The starting design was a 64-residue minibinder that laid two helices against a CENP-V/GFA domain-containing protein from Geminigeraceae. All structures and binding outcomes here were computed, and none was tested experimentally.

Target: MSSYSCICGKVKVEYSGNPMFVAYCHCVECRKTCAAPYFHGSGFPKDNVKIVNGESTGSFAAKQMPRHFCKDCGTYVYGNAGEFYVLPCGLMDKPPAAQFHIWTSEKAIPVLPEDGLPRFEQGPK

Starting binder: MSRRRRRRRYRKLRNIIRSLYRHFGPNAGFTIELYMRNLSPEDRRMAREIKEAIERGDLDEVLQ

In silico complex, binder last:
């Protein structure tokens, strides 16, 4: 069992098991969601995730999926892709290693790291 | 394994795989392969059947 919290501590996300996938996403929506040059995210089946004090979250319907944040401190805590959640790895003490890059056509950084990972200009094939 | 338990496992896998297609679009195949790597051999076989059925355009899964 692993967990992370928002900045103020009101919202806590507990998760378990192996991730379904781990990605660096360069799309504009992810970059704006996190105010960051790319997003390190990981998918977990919803049965492996528990949102503690979820009543303290707000949400909005983004193009990719509904996104949830702490109403009090603004921390982005998870995205709801239906049968799985996308968890921001930057909030984890031990983030899993990324397996691929997606939406590199929208990258903000001029040169992607030489990490040997597969790169997809849009979604993975 | 009982038929009831197998049907429950199949439906859970199907729902997850459908969500991967919804999230990643027609190019979800790579992420489904990553997901399958973490499944038991039995679940992996079911997941592959589901993936292939969806890719054929057959929305009625083989075991329904």
């Amino acid at each position: 069992m692993s967990s992370y919290s928002c900045i103020c501590g009101k919202v806590k996300v507990e998760y378990s098991g192996n991730p379904m996938f781990v990605a660096y996403c360069h799309c504009v929506e992810c970059r704006k969601t996190c105010a960051a040059p790319y997003f390190h995210g990981s998918g977990f089946p919803k049965d492996n995730v528990k949102i503690v004090n979820g009543e303290s979250t707000g949400s909005f319907a983004a193009k990719q999926m509904p996104r949830h944040f702490c109403k009090d401190c603004g921390t982005y805590v998870y995205g709801n892709a239906g049968e799985f959640y996308v968890l921001p790895c930057g909030l984890m003490d031990k983030p899993p290693a990324a397996q691929f890059h997606i939406w590199t056509s929208e990258k903000a950084i001029p040169v992607l790291p030489e990490d040997g990972l597969p790169r997809f200009e849009q979604g993975p094939k | 394994m009982s038929r009831r338990r197998r049907r429950r496992r199949y439906r859970k896998l199907r729902n997850i795989i459908r969500s991967l297609y919804r999230h990643f679009g027609p190019n979800a195949g790579f992420t489904i392969e990553l997901y399958m790597r973490n499944l038991s051999p039995e679940d992996r076989r079911m997941a592959r059947e589901i993936k292939e059925a969806i890719e054929r355009g057959d929305l009625d899964e083989v075991l329904q």

Helix 1 covered the target's Met20, Phe21 and Phe84, with a salt bridge from binder Lys12 to target Asp47. Helix 2 reached the target's Phe100, Phe120 and Pro124 and hydrogen-bonded to its backbone at Pro19 and Met20. Each round altered the reference, the best design so far. Below, substituted residues are always the binder's, and the partners they touch are the target's.

## Round 1

Leucine 20 went to lysine, asparagine 27 to leucine and alanine 28 to phenylalanine. Leu20 had rested on Met20, Phe21 and Phe84, Asn27 on Pro124 and Lys125, and Ala28 had grazed Pro124. The variant was predicted to bind far worse. No reliable pose emerged, and burying a charge among nonpolar side chains was one likely cause.

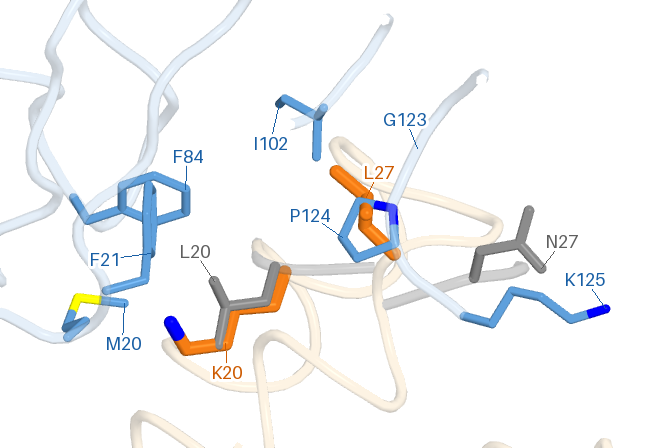
Asparagine 27 to leucine and leucine 20 to lysine, overlaid on the earlier pose near Phe21, Phe84 and Pro124, with old side chains gray, new ones orange and target residues blue. Throughout, dashed lines are the polar contacts of just the one model drawn; only those that persist from model to model count as bonds in the text.

## Round 2

Isoleucine 16 went to leucine, and leucine 20 and tyrosine 35 each to glutamine. All had touched Met20, Ile16 also meeting Pro45 and Tyr35 making a backbone hydrogen bond. The modelled complex was likely looser than the reference. Leu16 added Glu83, but Gln20 lost Phe21 and Gln35 the hydrogen bond. Polar amides probably covered this greasy patch poorly.

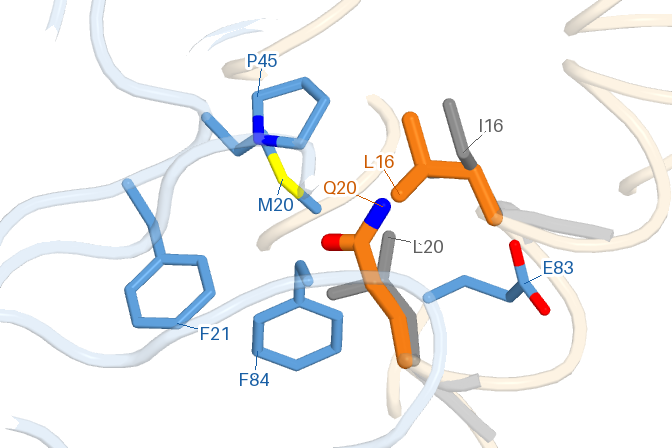
Isoleucine 16 to leucine and leucine 20 to glutamine, beside Met20, Phe21 and Pro45.

## Round 3

Serine 19 and tyrosine 35 each became asparagine, and alanine 28 became serine. Ser19 had hydrogen-bonded to Glu83's backbone, Tyr35 had covered Met20, and Ala28 had skimmed Pro124. The prediction classed the set as strongly affinity-reducing. The binder found no dependable placement, perhaps partly because Met20 lost its aromatic cover.

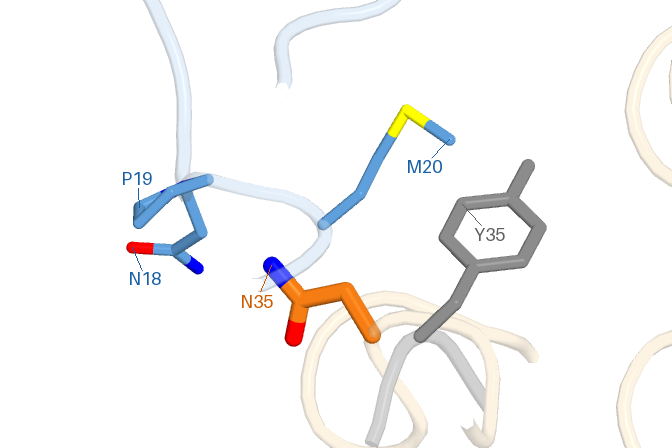
Tyrosine 35 to asparagine, overlaid on the earlier pose near Pro19 and Met20.

## Round 4

Histidine 23, against Met65, Ala81 and Phe84, became leucine, and alanine 28, near Pro124, became methionine. The computed verdict on binding was impairment. Met28 reached Phe100 and Phe120, but Leu23 kept only Phe84, and binder Ile16 left Met20 and Pro45. The gains may have come at the cost of helix 1's seating.

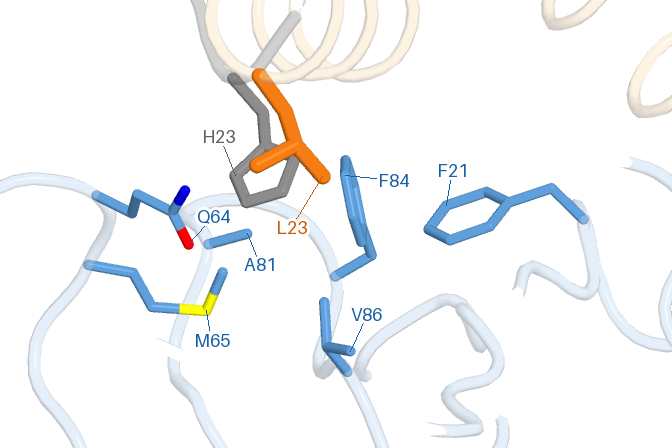
Histidine 23 to leucine, near Met65, Ala81 and Phe84.

## Round 5

Lysine 12, Asp47's partner, became arginine, and leucine 20, on Met20, Phe21 and Phe84, became alanine. Predicted binding was much worse, with no settled pose. Since arginine kept the charge, the hollow left by alanine seemed the likelier cause.

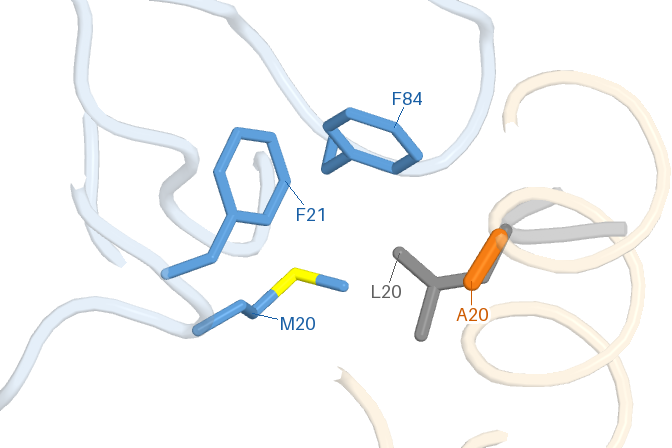
Leucine 20 to alanine, facing Met20, Phe21 and Phe84.

## Round 6

Phenylalanine 24 went to leucine and leucine 34 to arginine. Phe24 had lain against Phe21 and Pro124, and Leu34 against Gln99 and Phe100. The complex was expected to be far looser, and its arrangement was uncertain. Either removing a ring or putting a charge beside Phe100 could have weakened the nonpolar contact.

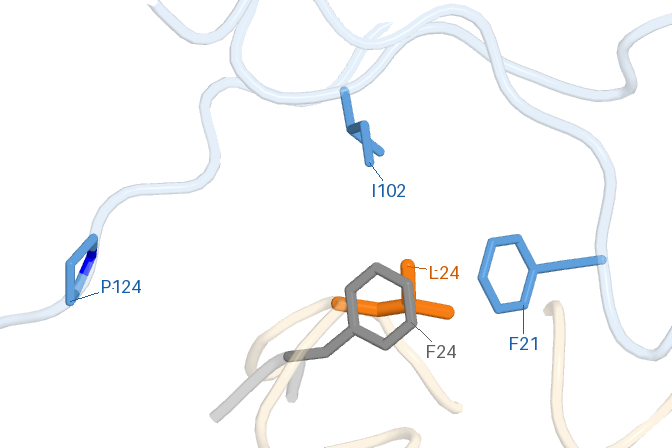
Phenylalanine 24 to leucine, near Phe21, Ile102 and Pro124.

## Round 7

Phenylalanine 24 and alanine 28 each became leucine, and phenylalanine 30 became tyrosine. All had bordered Pro124, with Phe24 also on Phe21 and Phe30 on Phe100 and Phe120. The combination was modelled as sharply affinity-reducing and gave no trustworthy pose. Sharing Leu24 with round 6, it suggested that this position needed its ring.

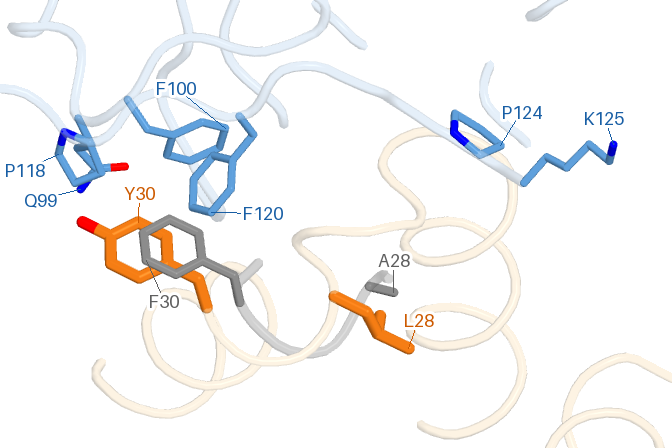
Phenylalanine 30 to tyrosine and alanine 28 to leucine, near Phe100, Phe120 and Pro124.

## Round 8

Leucine 20 and tyrosine 35, both Met20 contacts, each became arginine. The predicted verdict was severe impairment. No clear docking remained, presumably because this nonpolar surface could not repay the cost of stripping water from charged groups.

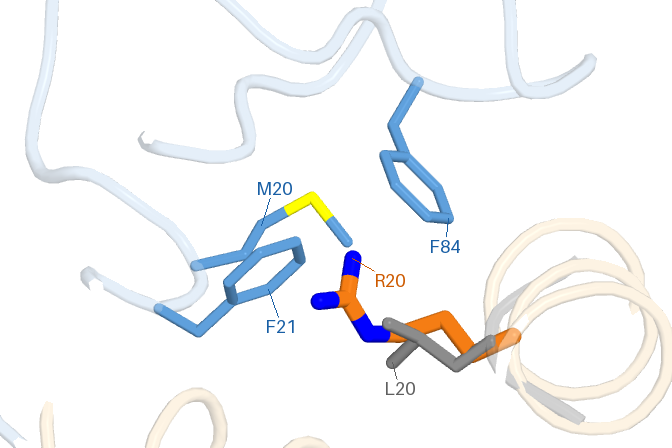
Leucine 20 to arginine, overlaid on the earlier pose at Met20, Phe21 and Phe84.

## Round 9

Serine 19 went to aspartate and asparagine 38 to valine. Ser19 had touched Phe84 and bonded to Glu83's backbone, while Asn38 had touched Asn18 and bonded to Pro19's backbone. The variant was predicted to bind better and became the reference.

Asp19 kept its hydrogen bond despite Glu83's like charge, whereas Val38 retained only Asn18. Binder Phe24 gained Phe100, and binder Asn27 gained Phe120 and a hydrogen bond to Gln122's backbone. That resettling may have helped, since the substituted residues' own contacts did not explain the gain.

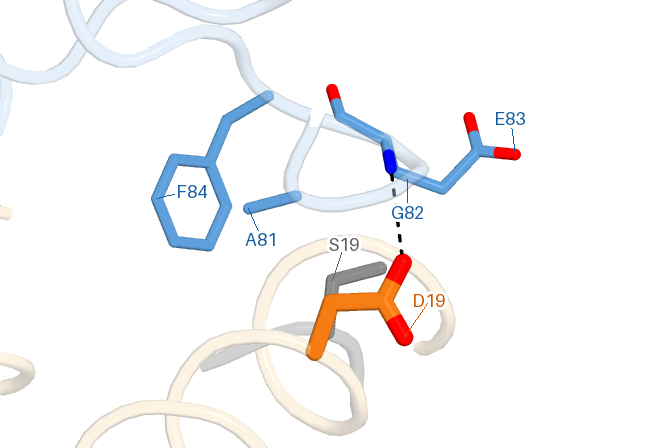
Serine 19 to aspartate, beside Glu83 and Phe84.

## Round 10

Isoleucine 16, now only brushing Met20, Pro45 and Glu83, became leucine, and tyrosine 35, backbone-bonded to Met20, became tryptophan. The computed complex was likely looser. Leu16 sat closer to those partners, while Trp35 touched Met20 without the hydrogen bond, whose loss may have outweighed the closer fit.

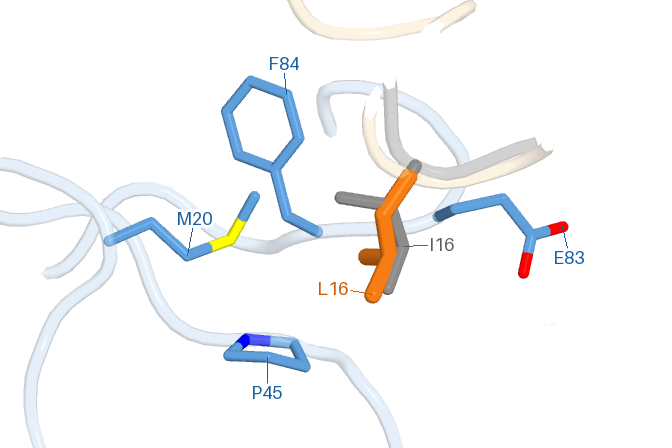
Isoleucine 16 to leucine, near Met20, Pro45 and Glu83.

## Round 11

Lysine 12 went to glutamate, isoleucine 16 to leucine and histidine 23 to asparagine. Lys12 had paired with Asp47, Ile16 had brushed Met20 and Pro45, and His23 had met Phe84. The predicted class was heavily affinity-reducing. Leu16 moved closer and Asn23 kept Phe84, but Glu12 had no stable partner. Trading a salt bridge for like charges probably hurt.

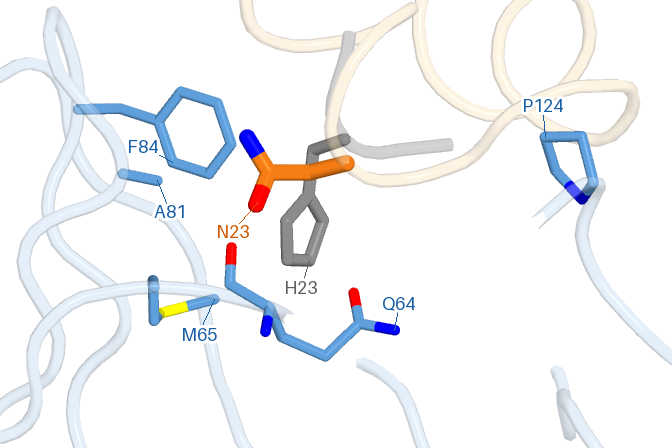
Histidine 23 to asparagine, near Met65 and Phe84.

## Round 12

Asparagine 15 and leucine 20 each became phenylalanine, and arginine 18 became valine. Asn15 had touched Glu83, Arg18 had grazed it, and Leu20 had faced Met20, Phe21 and Phe84. The modelled verdict on binding was major impairment, with the pose unresolved. A ring may have crowded position 20, and nonpolar groups may have suited Glu83 poorly.

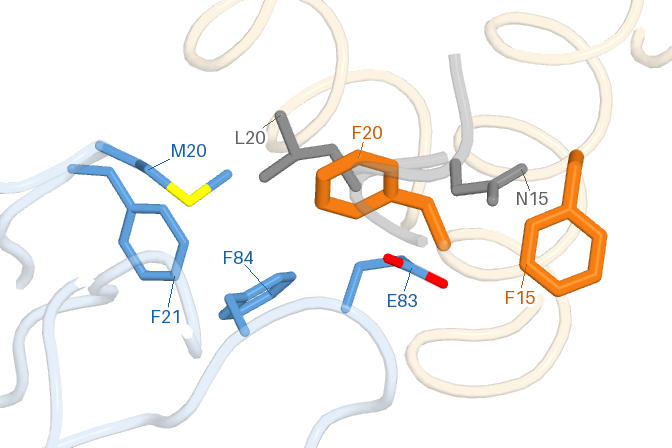
Leucine 20 to phenylalanine and asparagine 15 to phenylalanine, near Phe21, Glu83 and Phe84.

## Round 13

Phenylalanine 30, on Phe100, Pro118 and Phe120, became tyrosine, and isoleucine 54, off the interface in helix 3, became leucine. The variant was predicted to bind about the same, and the reference stood. Tyr30 exchanged Pro118 for Pro124 and Leu54 stayed clear of the target, so the added hydroxyl seemed tolerated.

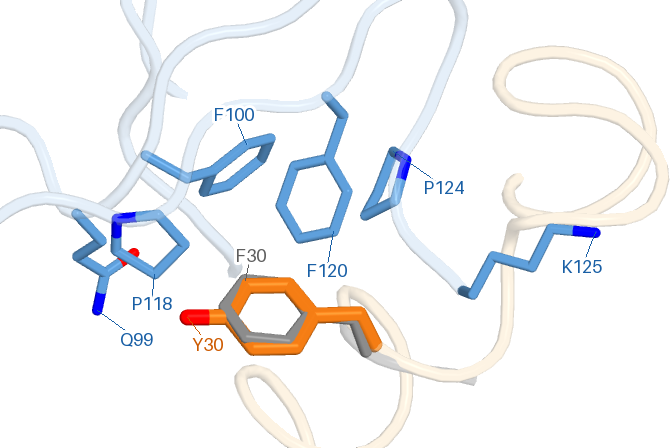
Phenylalanine 30 to tyrosine, among Phe100, Pro118, Phe120 and Pro124.

## Round 14

Isoleucine 16 went to phenylalanine and arginine 22 to lysine. Ile16 had lightly touched Met20, Pro45 and Glu83, and Arg22 had skimmed Pro124 and Lys125. The complex was predicted to be much looser and could not be reliably placed. Lysine being a mild change, excess bulk at 16 was the stronger suspect.

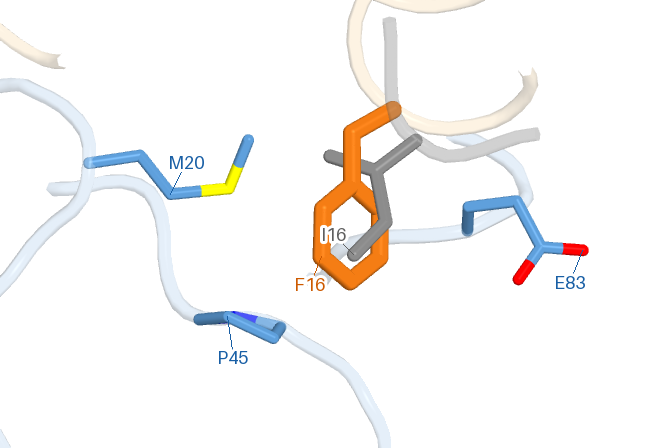
Isoleucine 16 to phenylalanine, facing Met20, Pro45 and Glu83.

## Round 15

Isoleucine 16 went to leucine, histidine 23 to methionine and asparagine 27 to glycine. Ile16 had grazed Met20, Pro45 and Glu83, His23 had touched Phe84, and Asn27 had met Phe120 and Gln122's backbone. The set was computed to be affinity-enhancing and became the reference.

Leu16 pressed closer, and Met23 spanned Met65, Phe84 and Val86. Gly27 gave up the Gln122 hydrogen bond, and binder Tyr35 lost its own to Met20. Methionine's flexible length plausibly reached nonpolar surface that leucine and asparagine had missed, though its share was not isolated.

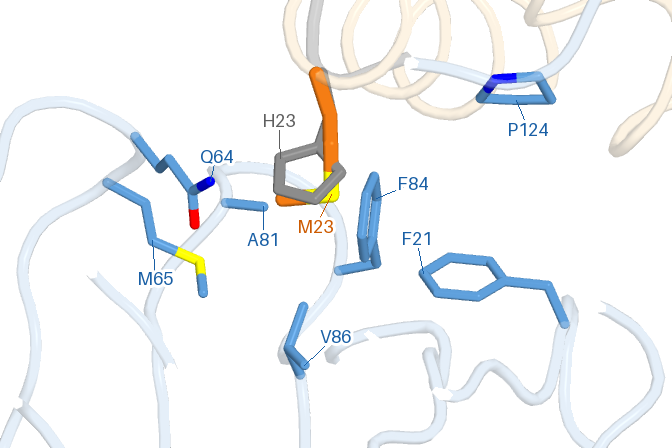
Histidine 23 to methionine, near Met65, Phe84 and Val86.

## Round 16

Aspartate 19, bonded to Glu83's backbone, became lysine, and valine 38, on Asn18, became tyrosine. The expected verdict on binding was steep impairment. Tyr38 kept Asn18, but Lys19 abandoned Glu83, despite their opposite charges, for Gln64's backbone. Binder Leu16 lost Pro45 and binder Met23 lost Val86, suggesting that helix 1 had shifted.

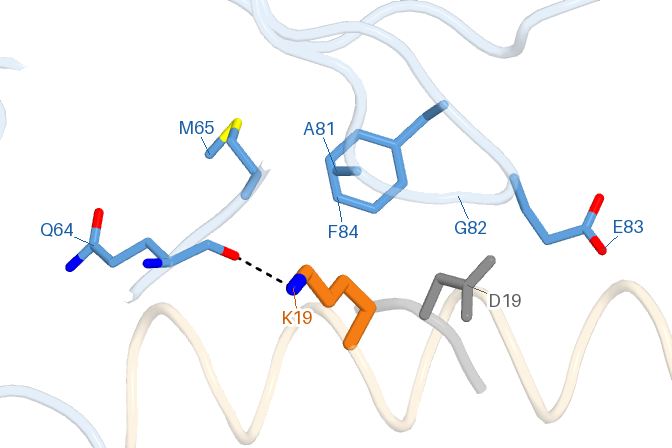
Aspartate 19 to lysine, near Gln64, Glu83 and Phe84.

## Round 17

Leucine 20 went to alanine, phenylalanine 30 to tyrosine and threonine 31 to arginine. Leu20 and Thr31 had shared Phe21, and Phe30 and Thr31 had shared Phe100. The binder was predicted to bind far worse, with no credible pose. As Tyr30 had been tolerated, the gap at 20 or the charge at 31 was more likely responsible.

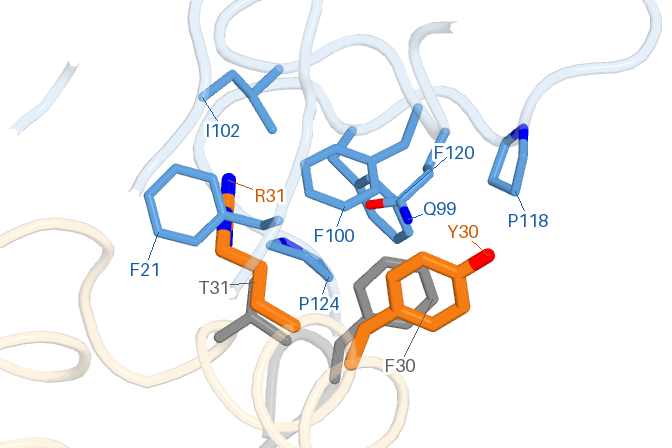
Phenylalanine 30 to tyrosine and threonine 31 to arginine, near Phe21, Phe100 and Phe120.

## Round 18

Threonine 31, against Phe21 and Phe100, became valine, and tyrosine 35, against Met20, became tryptophan. The modelled complex was likely tighter, making this the reference. Both kept their partners. Valine replaced a hydroxyl with a methyl, probably a better match for the rings, and unlike in round 10, tryptophan had no backbone hydrogen bond left to lose.

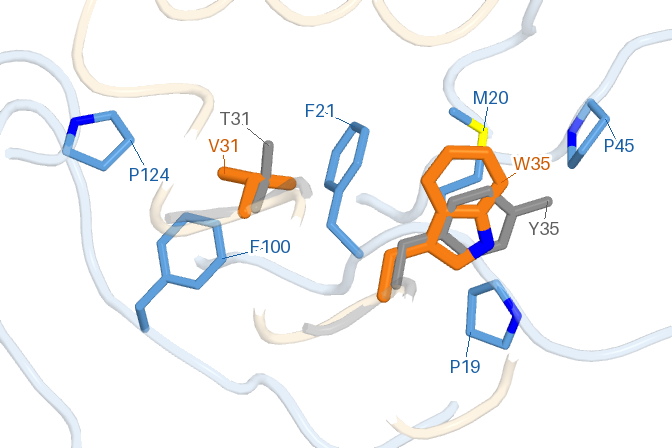
Threonine 31 to valine and tyrosine 35 to tryptophan, near Met20, Phe21 and Phe100.

## What the predictions favored

The best design combined the substitutions of rounds 9, 15 and 18. It had a confidently modelled interface and was predicted to bind far better than the start.

Final binder: MSRRRRRRRYRKLRNLIRDLYRMFGPGAGFVIELWMRVLSPEDRRMAREIKEAIERGDLDEVLQ

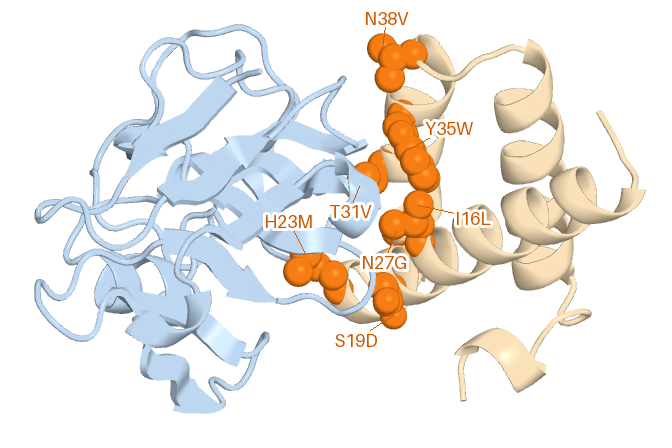
The final complex, with the target pale blue, the binder pale orange and side chains differing from the start as orange spheres.

The predictions favored close nonpolar cover of the target's Met20, Phe21, Phe84 and Phe100. On binder helix 1, that meant Leu20, an aromatic Phe24, a flexible Met23 and a medium aliphatic residue at 16, where leucine appeared in both gains and losses. On helix 2, it meant a ring at 30, a small nonpolar Val31, Leu34 and a large aromatic at 35. At the rim, they favored Lys12 opposite target Asp47 and a short hydrogen-bonding residue at 19, such as aspartate, against the target's Glu83 backbone.

Because substitutions came in groups, these preferences remained inferences. The predictions argued against any tested replacement of binder Leu20, shrinking Phe24, a ring at 16, an acid at 12, lysine at 19, small polar residues at 35, and charges on the nonpolar face at 20, 31, 34 or 35.